Design review of an antibody Fv against a Novosphingobium dihydrolipoamide acyltransferase

The binder covers a surface built mainly from two target loops, one rich in threonine, proline and glutamine, the other turning around a glycine. Nearby strands add a small hydrophobic patch and a pair of arginines. The target is the dihydrolipoamide acyltransferase (E2) component of a pyruvate/2-oxoglutarate dehydrogenase complex from Novosphingobium, possibly a single domain of it.

Target sequence: MAVEILLPQTTPTAQRDRVTRWFAHDGDTVREGEPLFALESGNNTIAAPASGVLKINASSDASYEVGTVLGYID

Starting Fv: VH: EVQLQQSGAEIVRSGASVKLSCAASGFDVSSVNIHWVKQRPEQGLEWIGWILISAGLTAYAPKFQGKATMTADTSSNTAYLQLSRLTSEDTAVYFCNGALILGPNDLDLYWGQGTTLTVSS VL: DVLMTQTPLSLPVSLGDQASISCRSSQSLLNSEGNNVLEWYLQKPGQSPKLLIYKASIRASGVPDRFSGSGSGTDFTLKISRVEAEDLGVYYCFQGRHSPLTFGGGTKLEIK

A model of the two together, with the target as the first chain:
Amino acid sequence: MAVEILLPQTTPTAQRDRVTRWFAHDGDTVREGEPLFALESGNNTIAAPASGVLKINASSDASYEVGTVLGYID
Amino acid sequence: EVQLQQSGAEIVRSGASVKLSCAASGFDVSSVNIHWVKQRPEQGLEWIGWILISAGLTAYAPKFQGKATMTADTSSNTAYLQLSRLTSEDTAVYFCNGALILGPNDLDLYWGQGTTLTVSS
Amino acid sequence: DVLMTQTPLSLPVSLGDQASISCRSSQSLLNSEGNNVLEWYLQKPGQSPKLLIYKASIRASGVPDRFSGSGSGTDFTLKISRVEAEDLGVYYCFQGRHSPLTFGGGTKLEIK
């Protein structure tokens, strides 16, 4: 079953955040714990929550609401 | 009623570990980021990190890497903060918080009541 | 780490006074959407902190309109137009723009 990659709330009051960079490409195999994407707030680097094939729905350098599905790992 | 209920005060020996709890009611702990904050007397507030269990995501302030481990249990609707290799510097009040987002510029931020940890030598 | 400097450290007032608390950050807190990622909290004795202001100027639900936040970039101010007894406690600013997230050192609002 695919694991959804959700945009997290990196500050106690954040309602939106910007995906600044993906560290892998759509279709890449990723491993749990490796850097996966970065967010503007707090300059957070978010690790992959699972291993598998990455599907990116959300382009880099764009803002999304907290809870948006940015992609999934299958 | 929405609330975060934290576990009671702890006295723990230096060198040991402790696991503090933050139980959610009125919402699912899995659906929000739970943030943890440390307050020492006269030291003010320090951000520890957050966990979003539904996404399997965490982030820690560098000072707490290796000291703190955040987890959550969806069956008990409870977030946890584990502190390892305790020293006197870990003596503090620990808070959890989480926000329910209601819309643009509209949110409710809930704090737990705090758990006092005392590390004895 | 982004340093959050609050002044003054202690602010003695009489009830009914206007109070003003400054928070300065070592880096800009403005994000790409034009919002300052700056919050104000009040912690009353024996209680958890409570959110007063977020995005530098937006009052949280239930916060009286005598509280106002202003500023942008690196310089921010919290004002209380007429201090009431329930306003006494320690005020913290907080930034969420840069990792790690950091709080100011606090400003104690107390009766002189």

All structures and effects here come from computational prediction rather than measurement, and real binding may differ. HC and LC mark the binder's heavy and light chains, and residues without a prefix belong to the target. Numbering runs sequentially along each chain.

In the starting model, HC N33 and HC H35 hydrogen bond to the backbone of Q9, while HC H35, HC L109 and LC F94 surround P12. The backbone of HC CDR3 holds Q15, and HC CDR2 lies over L6, P8, I46 and P49. The light chain meets T11, T13, the two arginines and the E40 to G42 turn. Each mutant is compared with the parent, meaning the best design up to that point.

1. HC L107V weakens predicted binding, so the starting design remains the parent. Valine still rests against T13 and Q15, but the backbone hydrogen bonds from HC N105 and HC D106 to Q15 give way to one from HC P104. LC S32 also loses its bond to R18. The shorter, beta-branched side chain may shift how the loop sits around Q15.

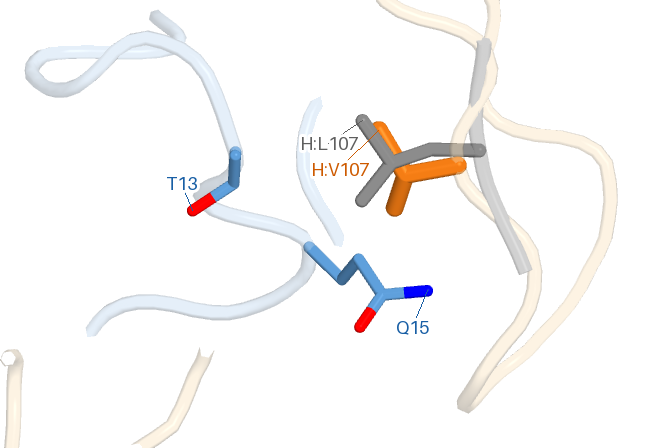
HC L107V beside target T13 and Q15, with the old side chain in gray, the new one in orange and target residues in blue. Here and below, any dashes link polar atoms that lie close in one sampled model; the text counts only contacts that most of the models share.

2. With HC N105D/LC V37Q, predicted binding is stronger, and this mutant becomes the parent. HC D105 keeps the backbone hydrogen bond that asparagine makes to Q15. LC V37 only grazes T11, whereas the longer, polar glutamine hydrogen bonds to S41. That bond is a plausible source of the gain, although neither mutation is tested alone.

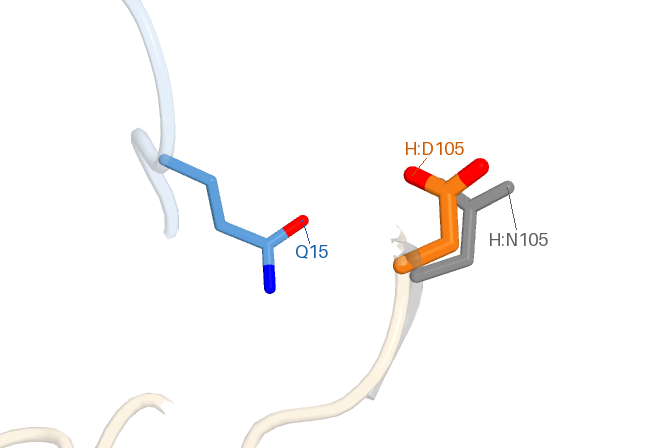
HC N105D with target Q15.

3. HC I101M/G103H makes predicted binding much weaker and is dropped. In the parent, HC I101 sits against Q15 and V66, and the HC G103 backbone bonds to Q15. Neither replacement keeps a steady contact, and HC D105 loses its bond to Q15 as well. The loop may need the branched isoleucine, the backbone freedom of glycine, or both.

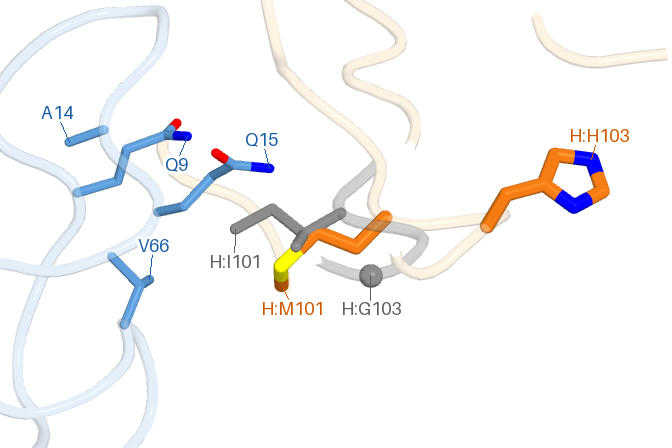
HC I101M/G103H with target Q9, A14, Q15 and V66.

4. HC D106L leaves predicted binding about the same, and the parent keeps aspartate. Both residues hydrogen bond to Q15 through the main chain, which probably explains why an acidic side chain and a hydrophobic one serve about equally well.

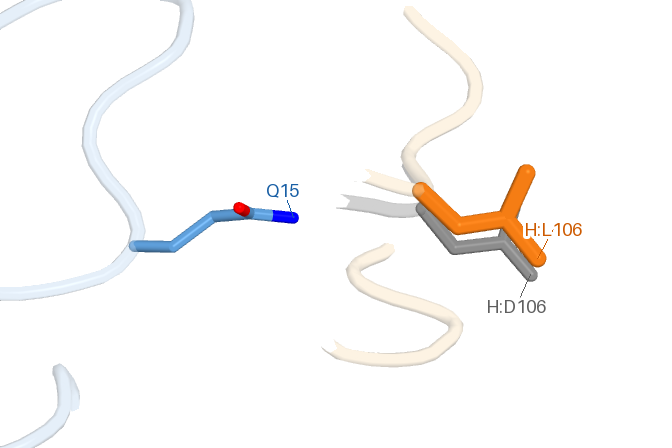
HC D106L with target Q15.

5. Predicted binding is weaker with LC F94E, so phenylalanine stays. Its ring lies against P12, which glutamate hardly reaches. Aromatic rings make good partners for proline, and the mutation likely both removes that packing and puts a charge in a largely nonpolar pocket.

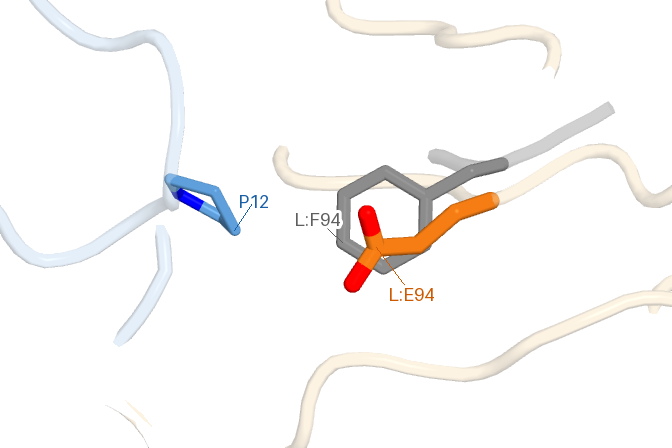
LC F94E with target P12.

6. HC G56A/L109K gives much weaker predicted binding and is set aside. The model cannot place this mutant reliably, so its contacts are unknown. In the parent, HC L109 packs against P12, while HC G56 just brushes P49. A lysine charge beside P12 could be costly, but alanine might also strain HC CDR2, and the two effects cannot be separated.

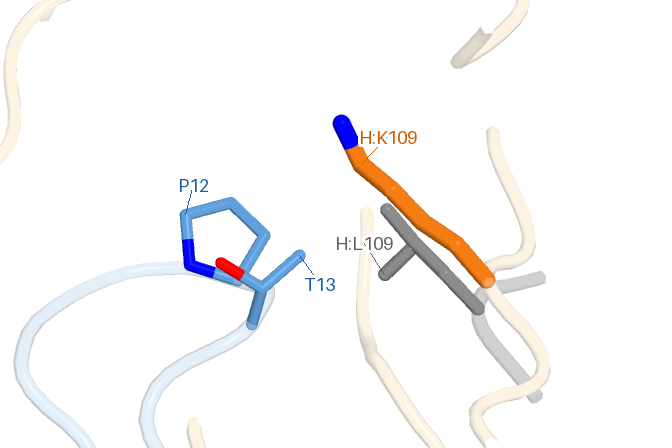
HC L109K with target P12 and T13.

7. For HC L52V/G56D, predicted binding is weaker, and neither mutation is kept. Valine touches P8 as leucine does, but aspartate loses glycine's faint contact with P49. HC A55 also comes away from L6, HC L57 from P8, and LC G96 loses its backbone bond to G42. These scattered losses suggest a shift in how the Fv sits, which either mutation could cause.

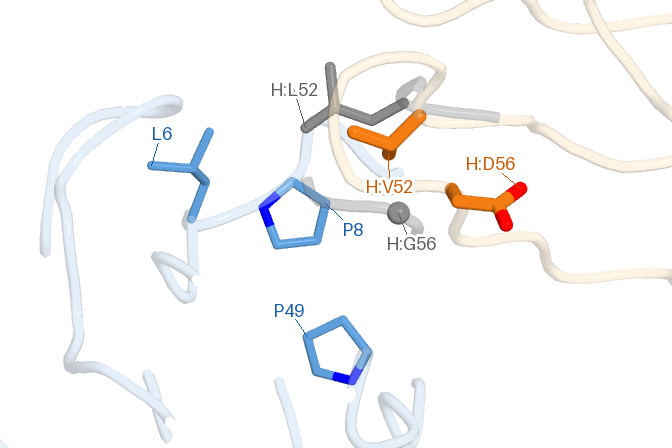
HC L52V/G56D with target L6, P8 and P49.

8. LC S99G strengthens predicted binding and is carried forward. Serine and glycine make the same backbone-to-backbone hydrogen bond with G42, so the contacts do not explain the gain. One possibility is that glycine lets LC CDR3 settle more easily against the target's turn.

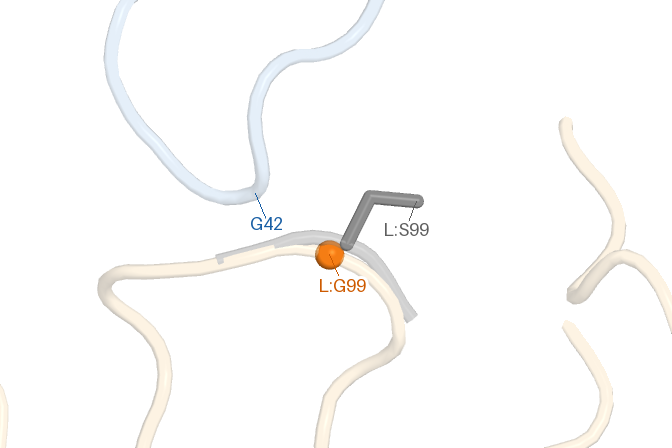
LC S99G with target G42.

9. Predicted binding is far weaker for HC L57T/LC G96R, and the parent stands. No dependable bound arrangement emerges. In the parent, HC L57 covers P8, I46 and P49, and LC G96 pairs with the backbone of G42. Threonine offers less hydrophobic surface, and arginine may crowd the closely paired backbones, so either or both could be responsible.

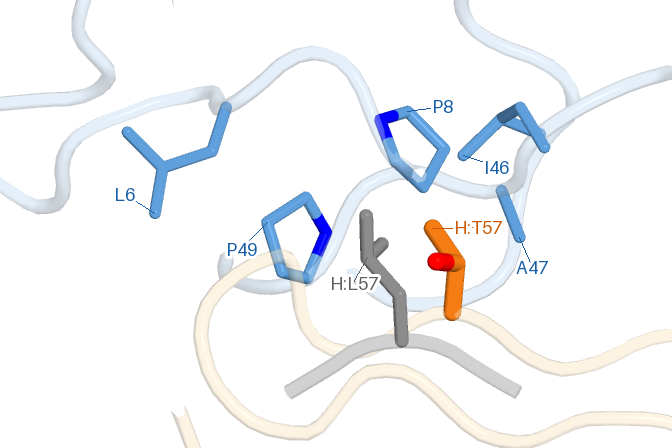
HC L57T laid onto the parent's pose, with target L6, P8, I46, A47 and P49.

10. LC G99R weakens predicted binding, so glycine is retained. Arginine preserves the backbone bond to G42 and adds packing against that residue, so no lost contact accounts for the result. Since glycine also outperforms serine here, flexibility or small size may matter more than added contact.

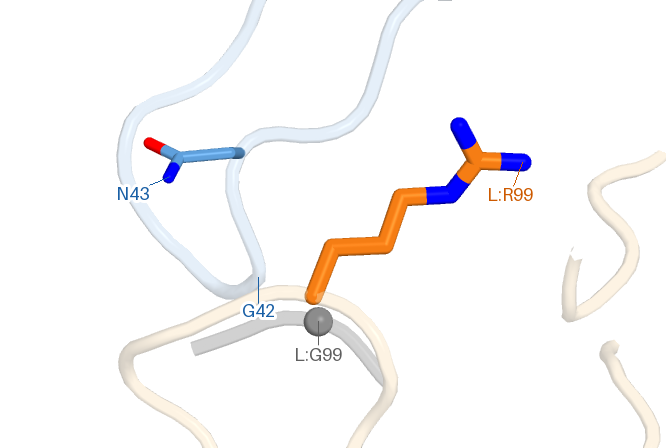
LC G99R with target G42 and N43.

11. HC L52E yields stronger predicted binding and joins the parent. Glutamate lies against P8 as leucine does, while HC A55 loses its contact with L6, so the contacts offer no clear reason. Perhaps glutamate's methylene groups supply enough packing while its carboxylate suits a partly exposed site. The L6 contact, also lost in mutant 7, appears dispensable.

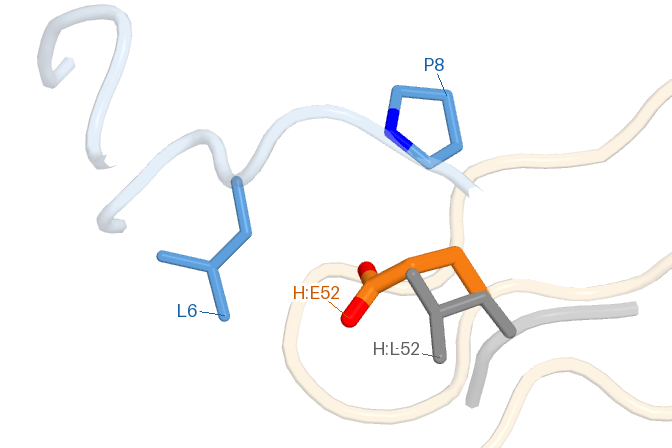
HC L52E with target L6 and P8.

12. With LC E33D, predicted binding is essentially unchanged, and glutamate stays. The shorter acid trades a salt bridge with R16 for one with R18 and a hydrogen bond to S63, while LC S32 gains a bond to R18. Either arginine seems an adequate partner, and the extra polar bonds bring no clear benefit, perhaps because water competes for them.

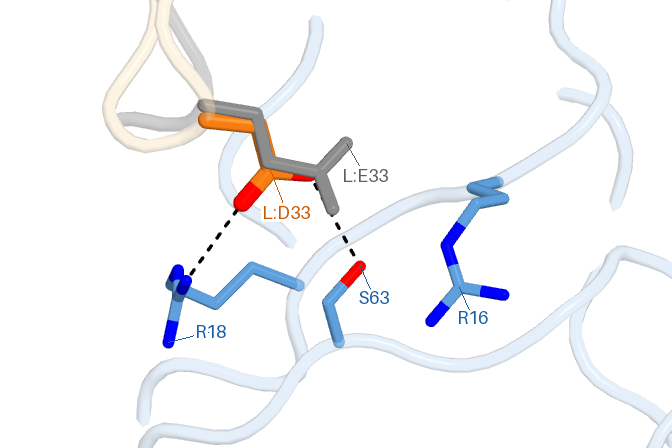
LC E33D with target R16, R18 and S63.

13. HC P104K makes little difference to predicted binding and is not adopted. Proline and lysine both only skim Q15. This position seems to contribute little directly, and the loop apparently does not depend on proline's rigidity.

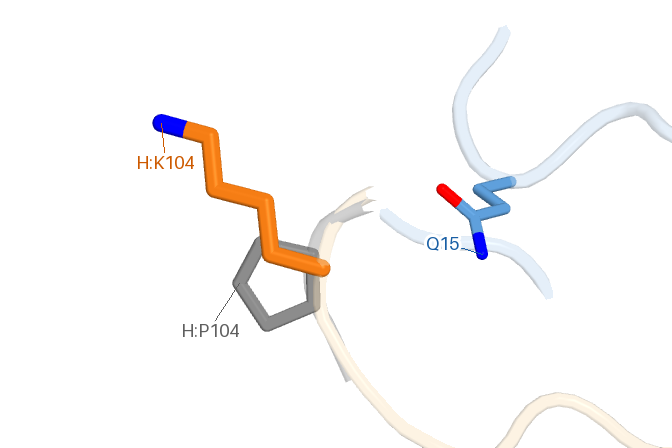
HC P104K with target Q15.

14. Predicted binding holds level with HC N33S/LC E33D, leaving the parent in place. Serine keeps asparagine's packing on Q9 and its bond to the Q9 backbone, but gives up P8. The main chains of HC S33 and HC A99 add bonds to Q9, and LC D33 again turns from R16 to R18 and S63. As LC E33D is neutral alone, the heavy chain change looks like an even trade.

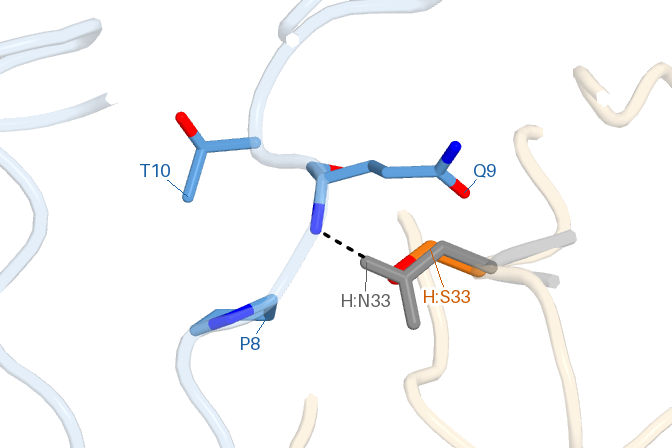
HC N33S with target P8, Q9 and T10.

15. HC L57I has about the same predicted binding as the parent, which keeps leucine. Isoleucine holds on to I46 and P49 but not P8, and HC A55 now rests against P49. The hydrophobic patch appears to accept either shape of aliphatic side chain at this size.

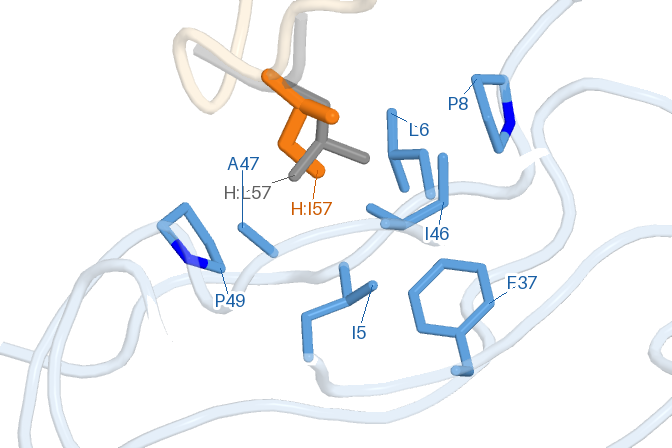
HC L57I with the target surface around P8, F37, I46 and P49.

16. HC T58S/P104K leaves predicted binding much as it is, and neither mutation goes forward. Neither threonine nor serine at HC 58 has a lasting target contact, and HC K104, like proline, scarcely meets Q15. A new hydrogen bond from the LC G99 backbone to N43 brings no evident advantage.

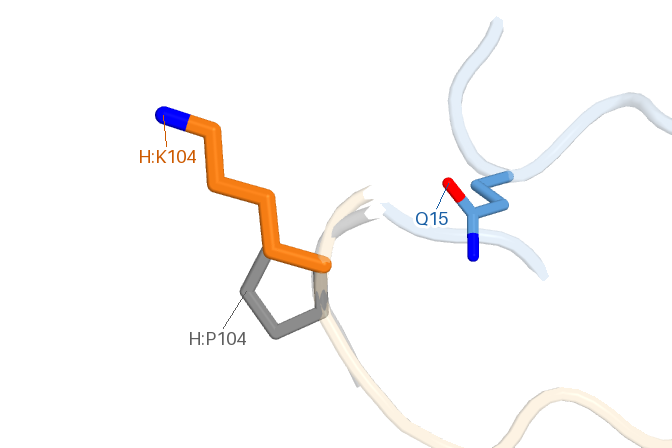
HC P104K in the double mutant, with target Q15.

17. Predicted binding is weaker with LC G96S, and glycine remains. Serine keeps the backbone bond to G42 and adds packing against T11, so the contacts show no obvious loss. Even a small side chain may crowd the space between the two target loops or strain the binder's backbone. That would fit mutant 9, although arginine there comes with a second mutation.

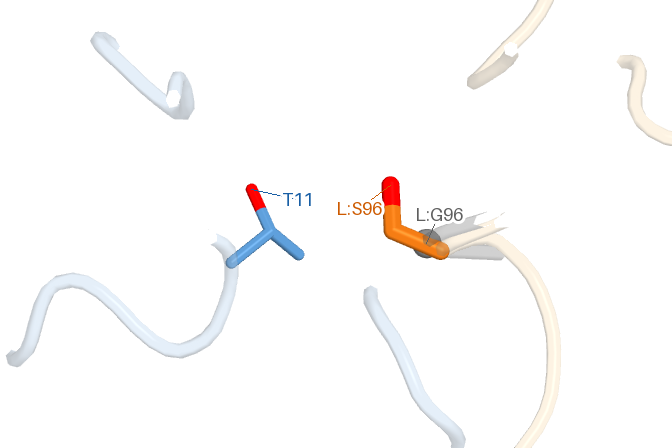
LC G96S with target T11.

The best design overall is mutant 11, which carries HC L52E/N105D and LC V37Q/S99G. Its predicted binding is much stronger than that of the starting Fv, and its interface is modelled with confidence.

Final Fv: VH: EVQLQQSGAEIVRSGASVKLSCAASGFDVSSVNIHWVKQRPEQGLEWIGWIEISAGLTAYAPKFQGKATMTADTSSNTAYLQLSRLTSEDTAVYFCNGALILGPDDLDLYWGQGTTLTVSS VL: DVLMTQTPLSLPVSLGDQASISCRSSQSLLNSEGNNQLEWYLQKPGQSPKLLIYKASIRASGVPDRFSGSGSGTDFTLKISRVEAEDLGVYYCFQGRHGPLTFGGGTKLEIK

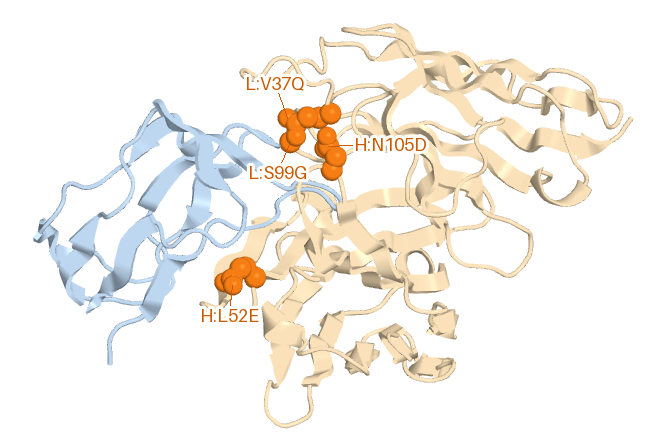
The whole final complex, with the target in pale blue, the binder in pale orange and side chains that differ from the start as orange spheres.

The predictions favor a binder that encloses the P8 to Q15 loop while pairing backbones with the G42 turn. Around P12, they favor an aromatic residue at LC 94 and probably a hydrophobic one at HC 109. Around Q15, they prefer leucine to valine at HC 107 and support keeping HC I101 and HC G103 together. The patch at I46 and P49 takes leucine or isoleucine at HC 57, and glutamate does better than leucine beside P8 at HC 52. HC H35, HC W50, LC E39 and LC R97, which forms a salt bridge with E40, also carry modelled contacts, but no mutant tests them.

At the G42 turn, the predictions favor glycine at LC 96 and LC 99, and a glutamine at LC 37 that reaches S41, introduced together with HC D105. HC 33, HC 58, HC 104, HC 106 and LC 33 tolerate the substitutions tried without a predicted gain. The changes to avoid are charges beside P12, side chains in place of the two LC CDR3 glycines, and mutations that loosen the backbone's hold on Q15. Replacing HC G56 also calls for caution, since both double mutants that do so have weaker predicted binding.